# Interface mutations in a nanobody against a bacterial DUF7716 protein

## The starting interface

The starting design was a 121-residue nanobody (VHH) modeled against a bacterial DUF7716 domain-containing protein, where it lay across helices, strands and loops. All structures and binding outcomes here were computed predictions, not measurements.

Target sequence: MLMMKSFNSINKLVDAFKEDLTIGEQICVYTKPNVDEFVLGQEYWIDDYPDIDDDDNEVFPSGVIGNHLVYLYSGQQFADVIGNVSEQKATATLSDYVAALNYYNQHDTFMDFSS

Starting binder sequence: QVQLVESGGGVVQPGRSLRLSCAASGFTLEDVRAGWYRQAPGKQRELVASIAPGSGYIYYADSVKGRFTISRDNSKNTMYLQMNSLKPEDTAVYYCAKEVKLESGVRIPVWGQGTQVTVSS

Here is the predicted structure of the unmutated complex.
């Protein structure tokens, strides 16, 4: 059972997913309020997926509530984007992954690297 | 109307194969993360295999790697799970699922009705 964990840099999270995309089945990514995209050098948290109660409300993990965090990204979507970028561009940089993560968050589709 | 309909389950002996199908309607299967989950009696539902949108990555649970193959036929809007070398431990109700984005932006899986797979000697 995964307890809440913080990452002081997005690069460690990206590297972890590159080694094992199945991490995405277990966690979501959380951040501070009013942060709506990934930025290099910022801290991020991982914790469980939220539950849905009888009234169709999200019930976030106690660590998310207790640290006043908000949902940013599902682990499954994170894994999809990381895998897609790696497939498109074997030499992808951290900046490429971050741009693609933010692109998908805004556009609900993969960023194209084919040029 | 969004629908996911599983078929192809049955009772088979260990070492045999089954192919599950998931017919999707009301959405384009290629545009979403979709996959297969299973739930054995008294256990939590677990992800078995998934396929990312487009030509994205395929995930397999360690317990099925090398034995199961997920695929998607975009022309039929249908997803498949080829299950080879079946073991008694694979006995479960198998669900196909798609990711849904909630109003809050949170993404969760939504399942079909399920199909029973029973592997017994």

Residues are numbered sequentially along each chain, not by an antibody scheme. In the binder's first binding loop, CDR1, Arg33 lay against target Gln76 and formed a salt bridge with target Asp80. Framework Tyr37 hydrogen-bonded to target Gln76, and Tyr57 of CDR2 rested on target Leu21 and Gly83.

In CDR3, Lys101 and Arg107 paired with target Asp108, while Leu102 and Ser104 met target Glu58. Binder Val106 sat on a hydrophobic patch of target Pro50, Phe60 and Tyr71, and binder Ile108 touched target Ile52.

## CDR3 and the acidic contacts

For the first candidate, Arg33→Asp/Ala52→Arg/Ser104→Tyr, predicted binding went down. The complex could not be modeled reliably, so its new contacts were unknown. Aspartate put a negative charge where binder Arg33 had paired with target Asp80, making repulsion plausible, although the other mutations may have contributed. The starting design remained the parent.

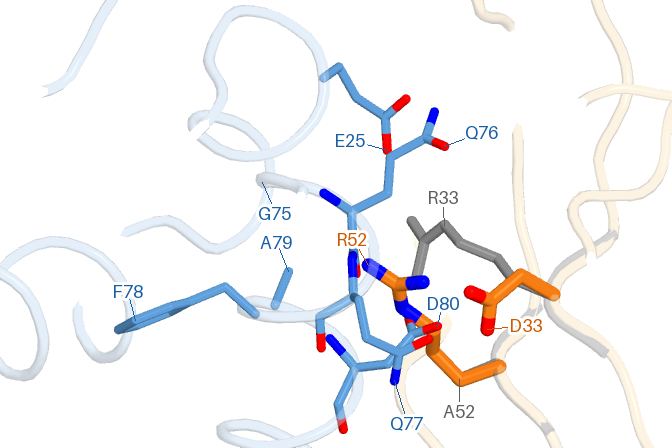
Ala52→Arg and Arg33→Asp overlaid on the parent's pose near target Glu25, Gln76 and Asp80, with old side chains gray, new ones orange and target residues blue. Throughout, dashed lines are the polar contacts of just the one model drawn; a bond that most other predictions lack is treated as absent in the text.

Ser55→Asn/Leu102→His/Val106→Tyr likely disfavored complex formation and gave no dependable pose. Binder Ser55 had made no lasting contact, whereas Leu102 had leaned on target Glu58 and Val106 on the hydrophobic patch. A bulky tyrosine may have fitted poorly in the valine's place.

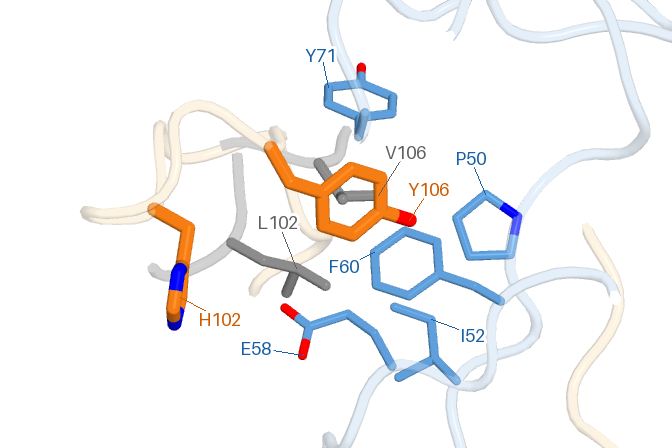
Val106→Tyr and Leu102→His with target Pro50, Glu58, Phe60 and Tyr71.

Glu99→Arg/Ser104→Phe/Val106→Ile gave a binder predicted to be looser than the parent, with its placement unresolved. Phenylalanine lacked the hydroxyl available to binder Ser104 for bonding to target Glu58, and arginine reversed a charge near target Ser74 and Gln77. Neither effect could be separated from the enlargement of binder Val106.

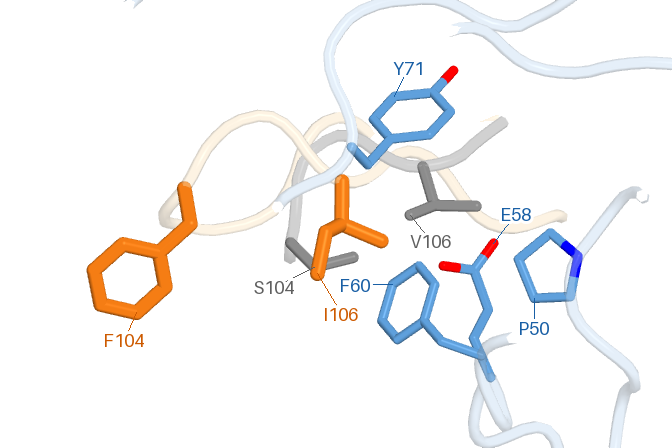
Val106→Ile and Ser104→Phe with target Pro50, Glu58, Phe60 and Tyr71.

When the binder took on Leu102→Arg/Gly105→Val, the computed result was a loss of binding. No reliable structure emerged. In the parent, Leu102 had contacted target Glu58 and Gly105 had only grazed target Tyr71. Branched valine may have restricted a loop shape that glycine allowed.

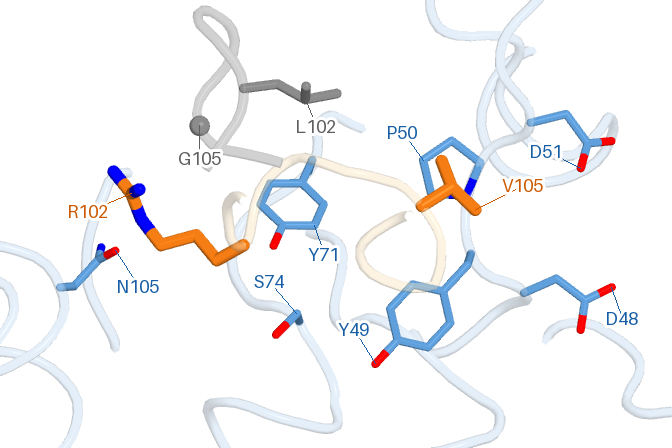
Leu102→Arg and Gly105→Val overlaid on the parent's pose near target Tyr49, Pro50 and Tyr71.

## The surfaces around target Tyr104 and Tyr71

Pro53→Trp/Arg107→Ser left the binder's predicted hold about as it was. Where proline had only brushed the target, tryptophan lay against target Tyr104, Asp108 and Thr109, hydrogen-bonding to Tyr104 and the Asp108 backbone. Serine kept the arginine's hydrogen bond to target Gln77 but lost its salt bridge to Asp108 and its backbone bond to Tyr71. Gains and losses may have canceled, and the parent was retained.

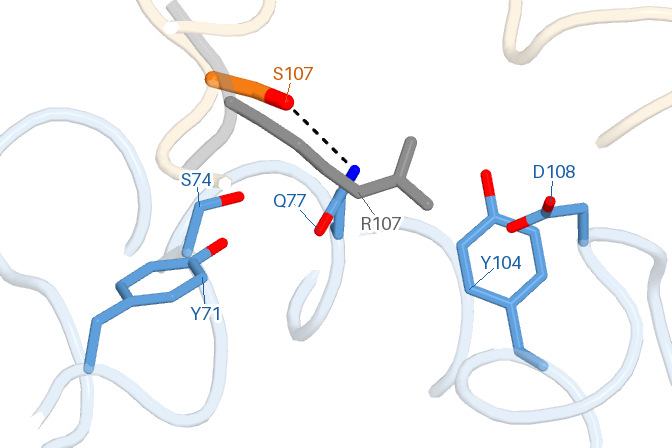
Arg107→Ser with target Tyr71, Gln77 and Asp108.

With Pro53→Asp/Gly105→Met/Val106→Glu, predicted binding rose sharply, and this candidate became the parent. In a shifted pose, binder Asp53 rested against target Tyr104 and hydrogen-bonded to it, a natural pairing for a carboxylate and a phenol. Binder Tyr37 gained a hydrogen bond to target Glu25, and the backbone of binder Gly56 gained one to target Asn84.

CDR3, however, gave up contacts. Met105 only skimmed target Glu58, Glu106 left the hydrophobic patch, and Arg107 lost target Gln77 and Asp108. The contacts therefore suggested that the gain came from reseating CDR2, although no mutation was tested alone.

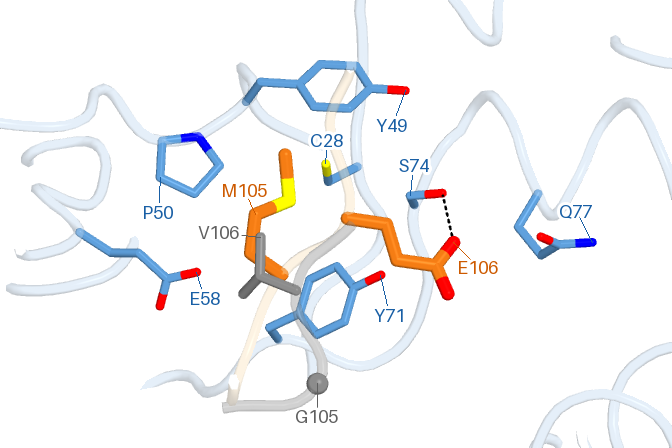
Val106→Glu and Gly105→Met with target Pro50, Glu58 and Tyr71.

Tyr59→Met/Leu102→Arg was predicted to strongly disfavor complex formation. Methionine kept the tyrosine's contact with target Leu21 and exchanged Thr22 for Ala79. Arginine gained hydrogen bonds to target Asn105 and a salt bridge to target Asp108. However, binder Lys101 lost its own bridge to that aspartate, and binder Gly56 lost its bond to target Asn84. The new contacts may have displaced more useful ones.

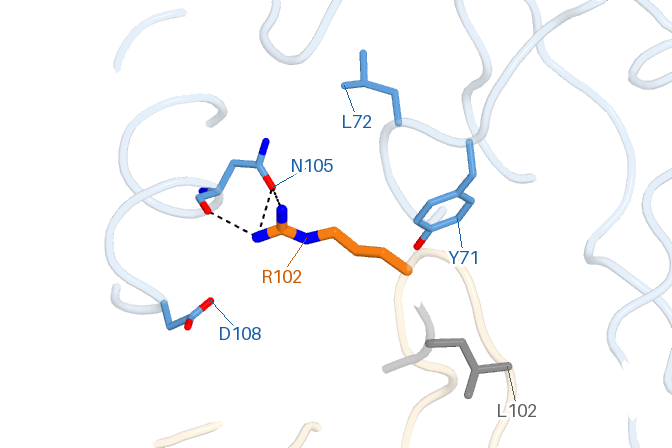
Leu102→Arg near target Asn105 and Asp108, with the parent overlaid on the new pose.

Ile58→Arg/Lys101→Tyr/Ser104→Met produced a binder expected to be far looser than the parent, and its position was uncertain. Binder Ile58 and Ser104 had been marginal contacts. Removing the charge that paired binder Lys101 with target Asp108 was thus the most evident possible cause.

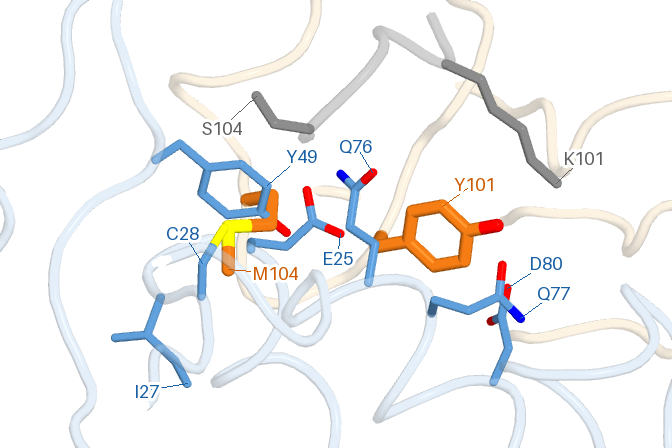
Lys101→Tyr and Ser104→Met overlaid on the parent's pose, with target Glu25, Tyr49, Gln76 and Asp80.

Introducing Asp53→Ser/Met105→Gly resulted in a large loss of predicted binding, with no settled pose. Serine, shorter and uncharged, may not have reproduced the aspartate's bond to target Tyr104. Binder Met105 had made little contact, but an effect on loop shape could not be excluded.

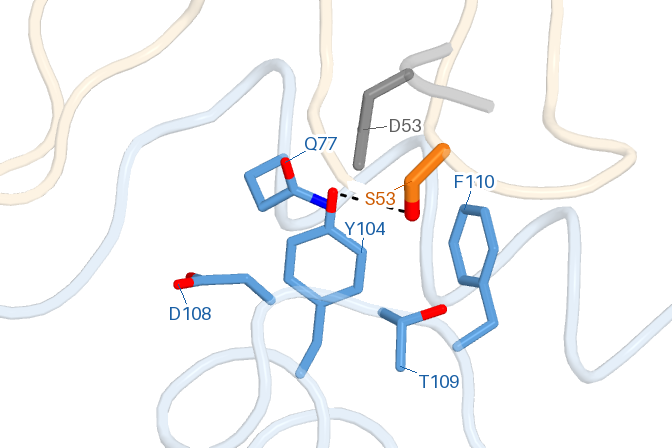
Asp53→Ser with target Tyr104, Asp108 and Phe110.

Ala52→Tyr/Tyr57→Lys/Leu102→Phe left the modeled hold far looser and the complex poorly defined. Binder Ala52 had fitted against target Asp80 and Phe110, where tyrosine may have been too large. Lysine also removed the ring that binder Tyr57 had laid across target Leu21, Gly83, Asn84 and Glu87.

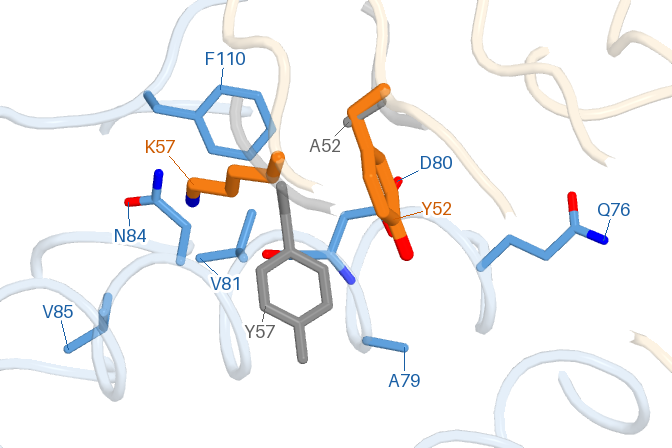
Ala52→Tyr and Tyr57→Lys overlaid on the parent's pose near target Asp80, Asn84 and Phe110.

With Glu106→Val/Arg107→Lys, predicted binding went up, and both mutations were carried into the new parent. Neither old residue had engaged the target firmly. As the pose shifted, the restored valine returned to target Pro50, Phe60 and Tyr71, while lysine hydrogen-bonded to target Gln77 and, through its backbone, to Tyr71. Binder Glu99 gained a bond to target Ser74, and binder Pro109 met target Tyr49. CDR3 appeared to have regained its footing while CDR2 kept its own.

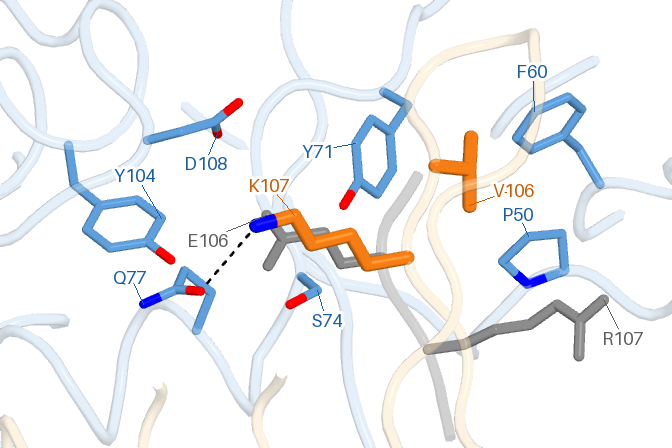
Arg107→Lys and Glu106→Val near target Pro50, Phe60, Tyr71 and Gln77, with the preceding parent overlaid on the new pose.

## CDR2 and the helical face

Asp53→Val/Gly56→Ser was computed to weigh heavily against complex formation and yielded no trustworthy structure. A valine side chain could not hydrogen-bond to target Tyr104. Serine may also have disturbed the backbone geometry that let binder Gly56 reach target Asn84.

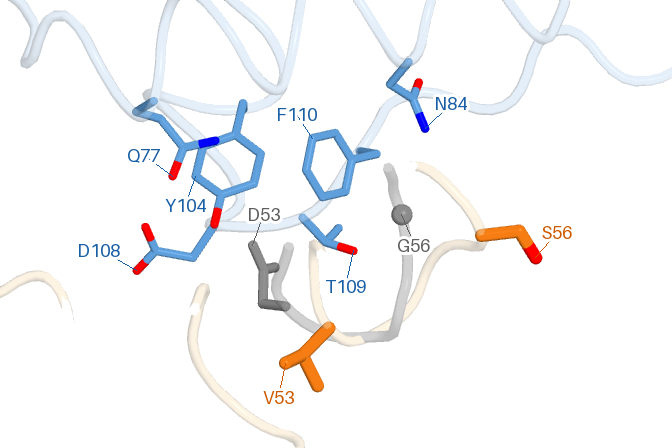
Asp53→Val and Gly56→Ser overlaid on the parent's pose near target Asn84, Tyr104 and Phe110.

Ala52→Gly/Gly56→Asp/Val106→Ile gave a binder predicted to be much looser than the parent. Isoleucine preserved the hydrophobic patch contacts, but binder position 52 lost target Asp80 and Phe110, and position 56 lost target Asn84. The pose shifted, and binder Arg33 gave up a salt bridge to target Glu25 and its packing against Gln76 and Asp80. New bonds from binder Arg33 and Tyr37 apparently did not offset the disruption around CDR2.

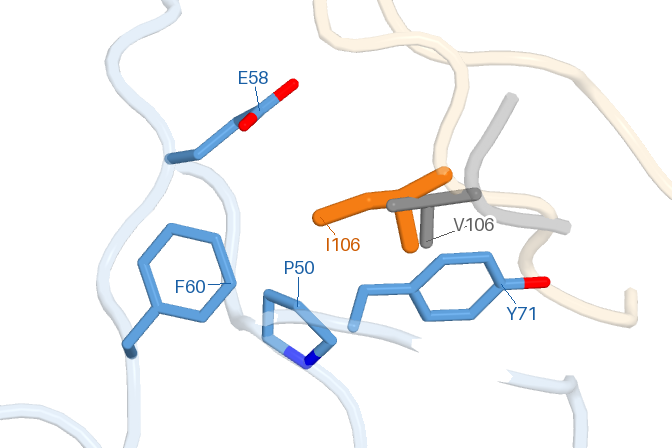
Val106→Ile with target Pro50, Phe60 and Tyr71.

When the binder took on Ile58→Val/Tyr59→Phe/Glu99→Asp, the predicted result was a large loss of binding, without a reliable pose. Aspartate may have been too short to reach target Ser74 as glutamate had. Binder Tyr59, which had rested on target Leu21 and Thr22, lost only its hydroxyl. The contacts did not fully explain so large an effect from conservative changes.

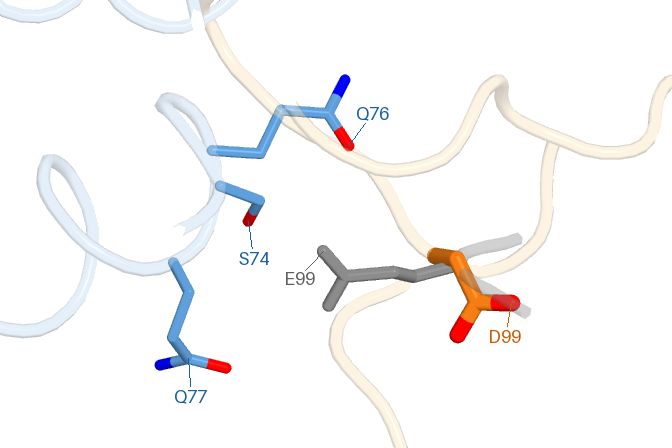
Glu99→Asp overlaid on the parent's pose near target Ser74, Gln76 and Gln77.

Gly56→Ser/Tyr59→Leu/Ser104→Asp left the expected hold much weaker and the binder's placement unclear. The candidate replaced the glycine bonded to target Asn84, removed the ring beside target Leu21 and Thr22, and put an acid where serine had bonded to target Glu58. Any of these could have contributed.

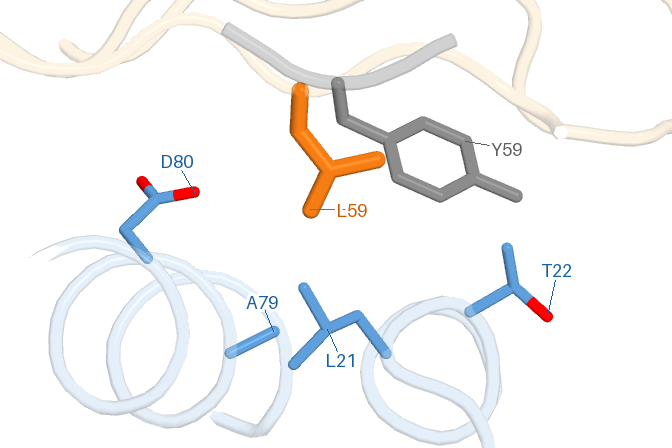
Tyr59→Leu with target Leu21, Thr22, Ala79 and Asp80.

For Arg33→Ile/Ala52→Val/Val106→Met, computed binding fell steeply, and no dependable complex was obtained. Isoleucine could not replace the arginine's salt bridges to target Glu25 and Asp80. Larger side chains at binder positions 52 and 106 may have added crowding.

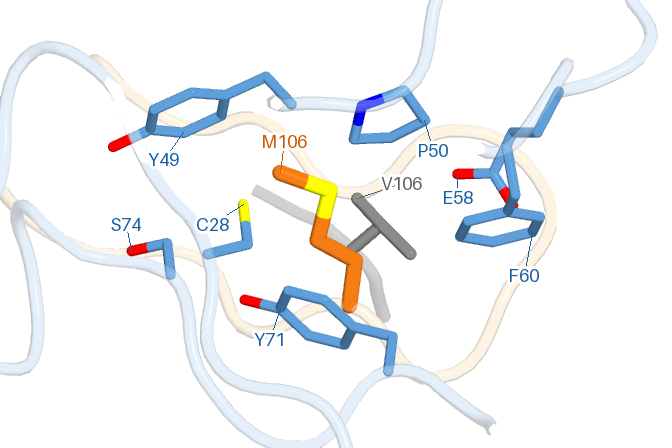
Val106→Met with target Pro50, Phe60 and Tyr71.

## Binder Tyr57 and the CDR3 contact with target Gln77

Tyr57→Leu/Lys107→Glu/Ile108→Phe likely disfavored complex formation, and the binder was modeled in a different pose. Leucine only brushed target Asp80, in place of the tyrosine's broad helical contact. Glutamate lost the lysine's bonds to target Tyr71 and Gln77, and phenylalanine did not keep the contact with target Ile52. The rearrangement obscured which loss mattered most.

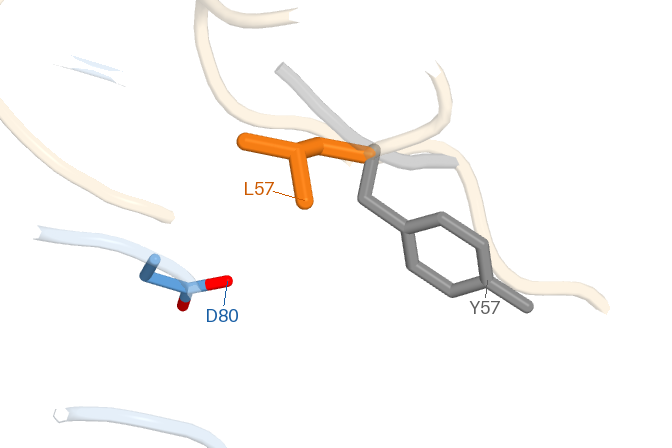
Tyr57→Leu near target Asp80, with the parent overlaid on the new pose.

Asp53→Ile/Val106→Phe/Lys107→Arg yielded a binder predicted to be far looser than the parent, with no well-defined pose. Isoleucine removed the polar partner of target Tyr104, and phenylalanine may have crowded the hydrophobic patch. Arginine seemed a less likely cause, having bonded to target Tyr71 and Gln77 in the starting design.

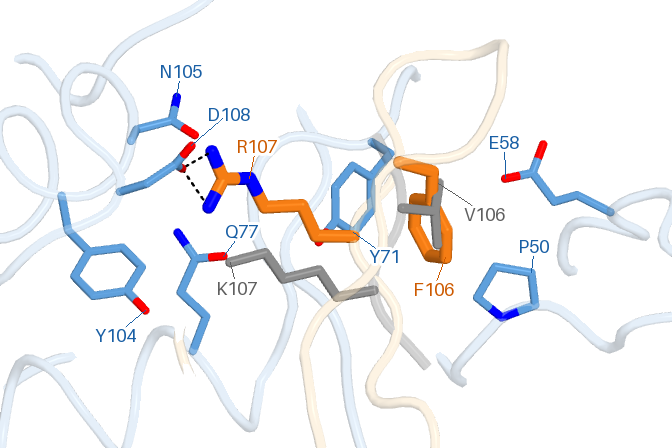
Lys107→Arg and Val106→Phe with target Pro50, Tyr71, Gln77 and Asp108.

Introducing Tyr57→Gly/Leu102→Met/Lys107→Val led to a large loss of modeled binding. Methionine added contacts with target Pro50 and Ile52, while valine kept the backbone bond to target Tyr71 but lost the hydrogen bond to Gln77. Glycine retained none of the tyrosine's contacts, and in the shifted pose binder Arg33 traded target Glu25 for Asp108. The added CDR3 packing apparently could not offset these changes.

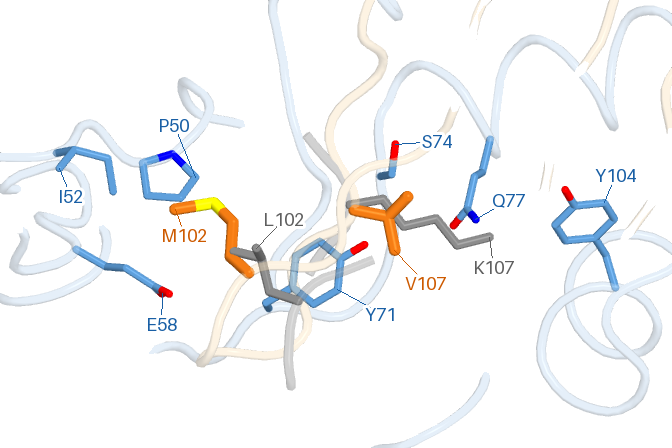
Lys107→Val and Leu102→Met with target Pro50, Ile52, Glu58, Tyr71 and Gln77.

## The interface as a whole

The best design differed from the start by Pro53→Asp/Gly105→Met/Arg107→Lys, with Val106 replaced and later restored. It was predicted to bind far better than the starting design, and its interface was modeled with moderate confidence.

Final binder sequence: QVQLVESGGGVVQPGRSLRLSCAASGFTLEDVRAGWYRQAPGKQRELVASIADGSGYIYYADSVKGRFTISRDNSKNTMYLQMNSLKPEDTAVYYCAKEVKLESMVKIPVWGQGTQVTVSS

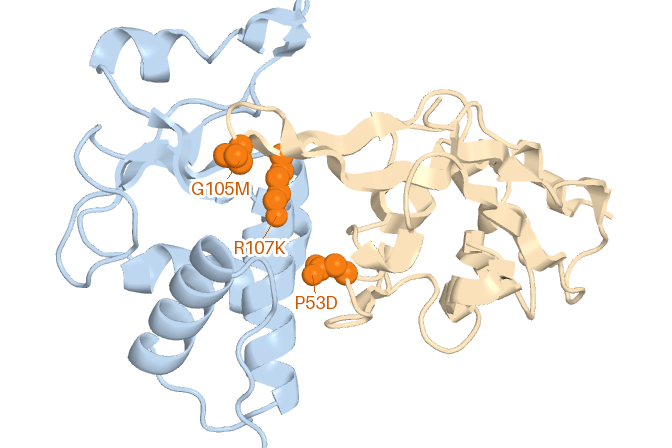
The whole final complex, with the target pale blue, the binder pale orange and side chains that differ from the start as orange spheres.

The predictions favored a binder that engaged the target helices and the hydrophobic patch together. In CDR2, this meant a small Ala52 against target Asp80 and Phe110, Asp53 hydrogen-bonded to target Tyr104, Gly56 offering its backbone to target Asn84, and aromatic Tyr57 and Tyr59 around target Leu21. Binder Arg33 supplied positive charge between target Glu25 and Asp80, supported by hydrogen bonds from framework Tyr37.

In CDR3, the predictions favored Glu99 reaching target Ser74, a positive Lys101 at target Asp108, a small polar Ser104 at target Glu58, a compact Val106 on the patch, and Lys107 bonded to target Tyr71 and Gln77. Binder Met105 had no clear contact role.

Because mutations always came in groups, these preferences remained inferences. The predictions argued against removing the binder's positive charge at 33 or 101, resizing Ala52, replacing Gly56 or the CDR2 tyrosines, exchanging Asp53 for serine or a branched hydrophobic residue, and placing larger hydrophobic side chains at 106.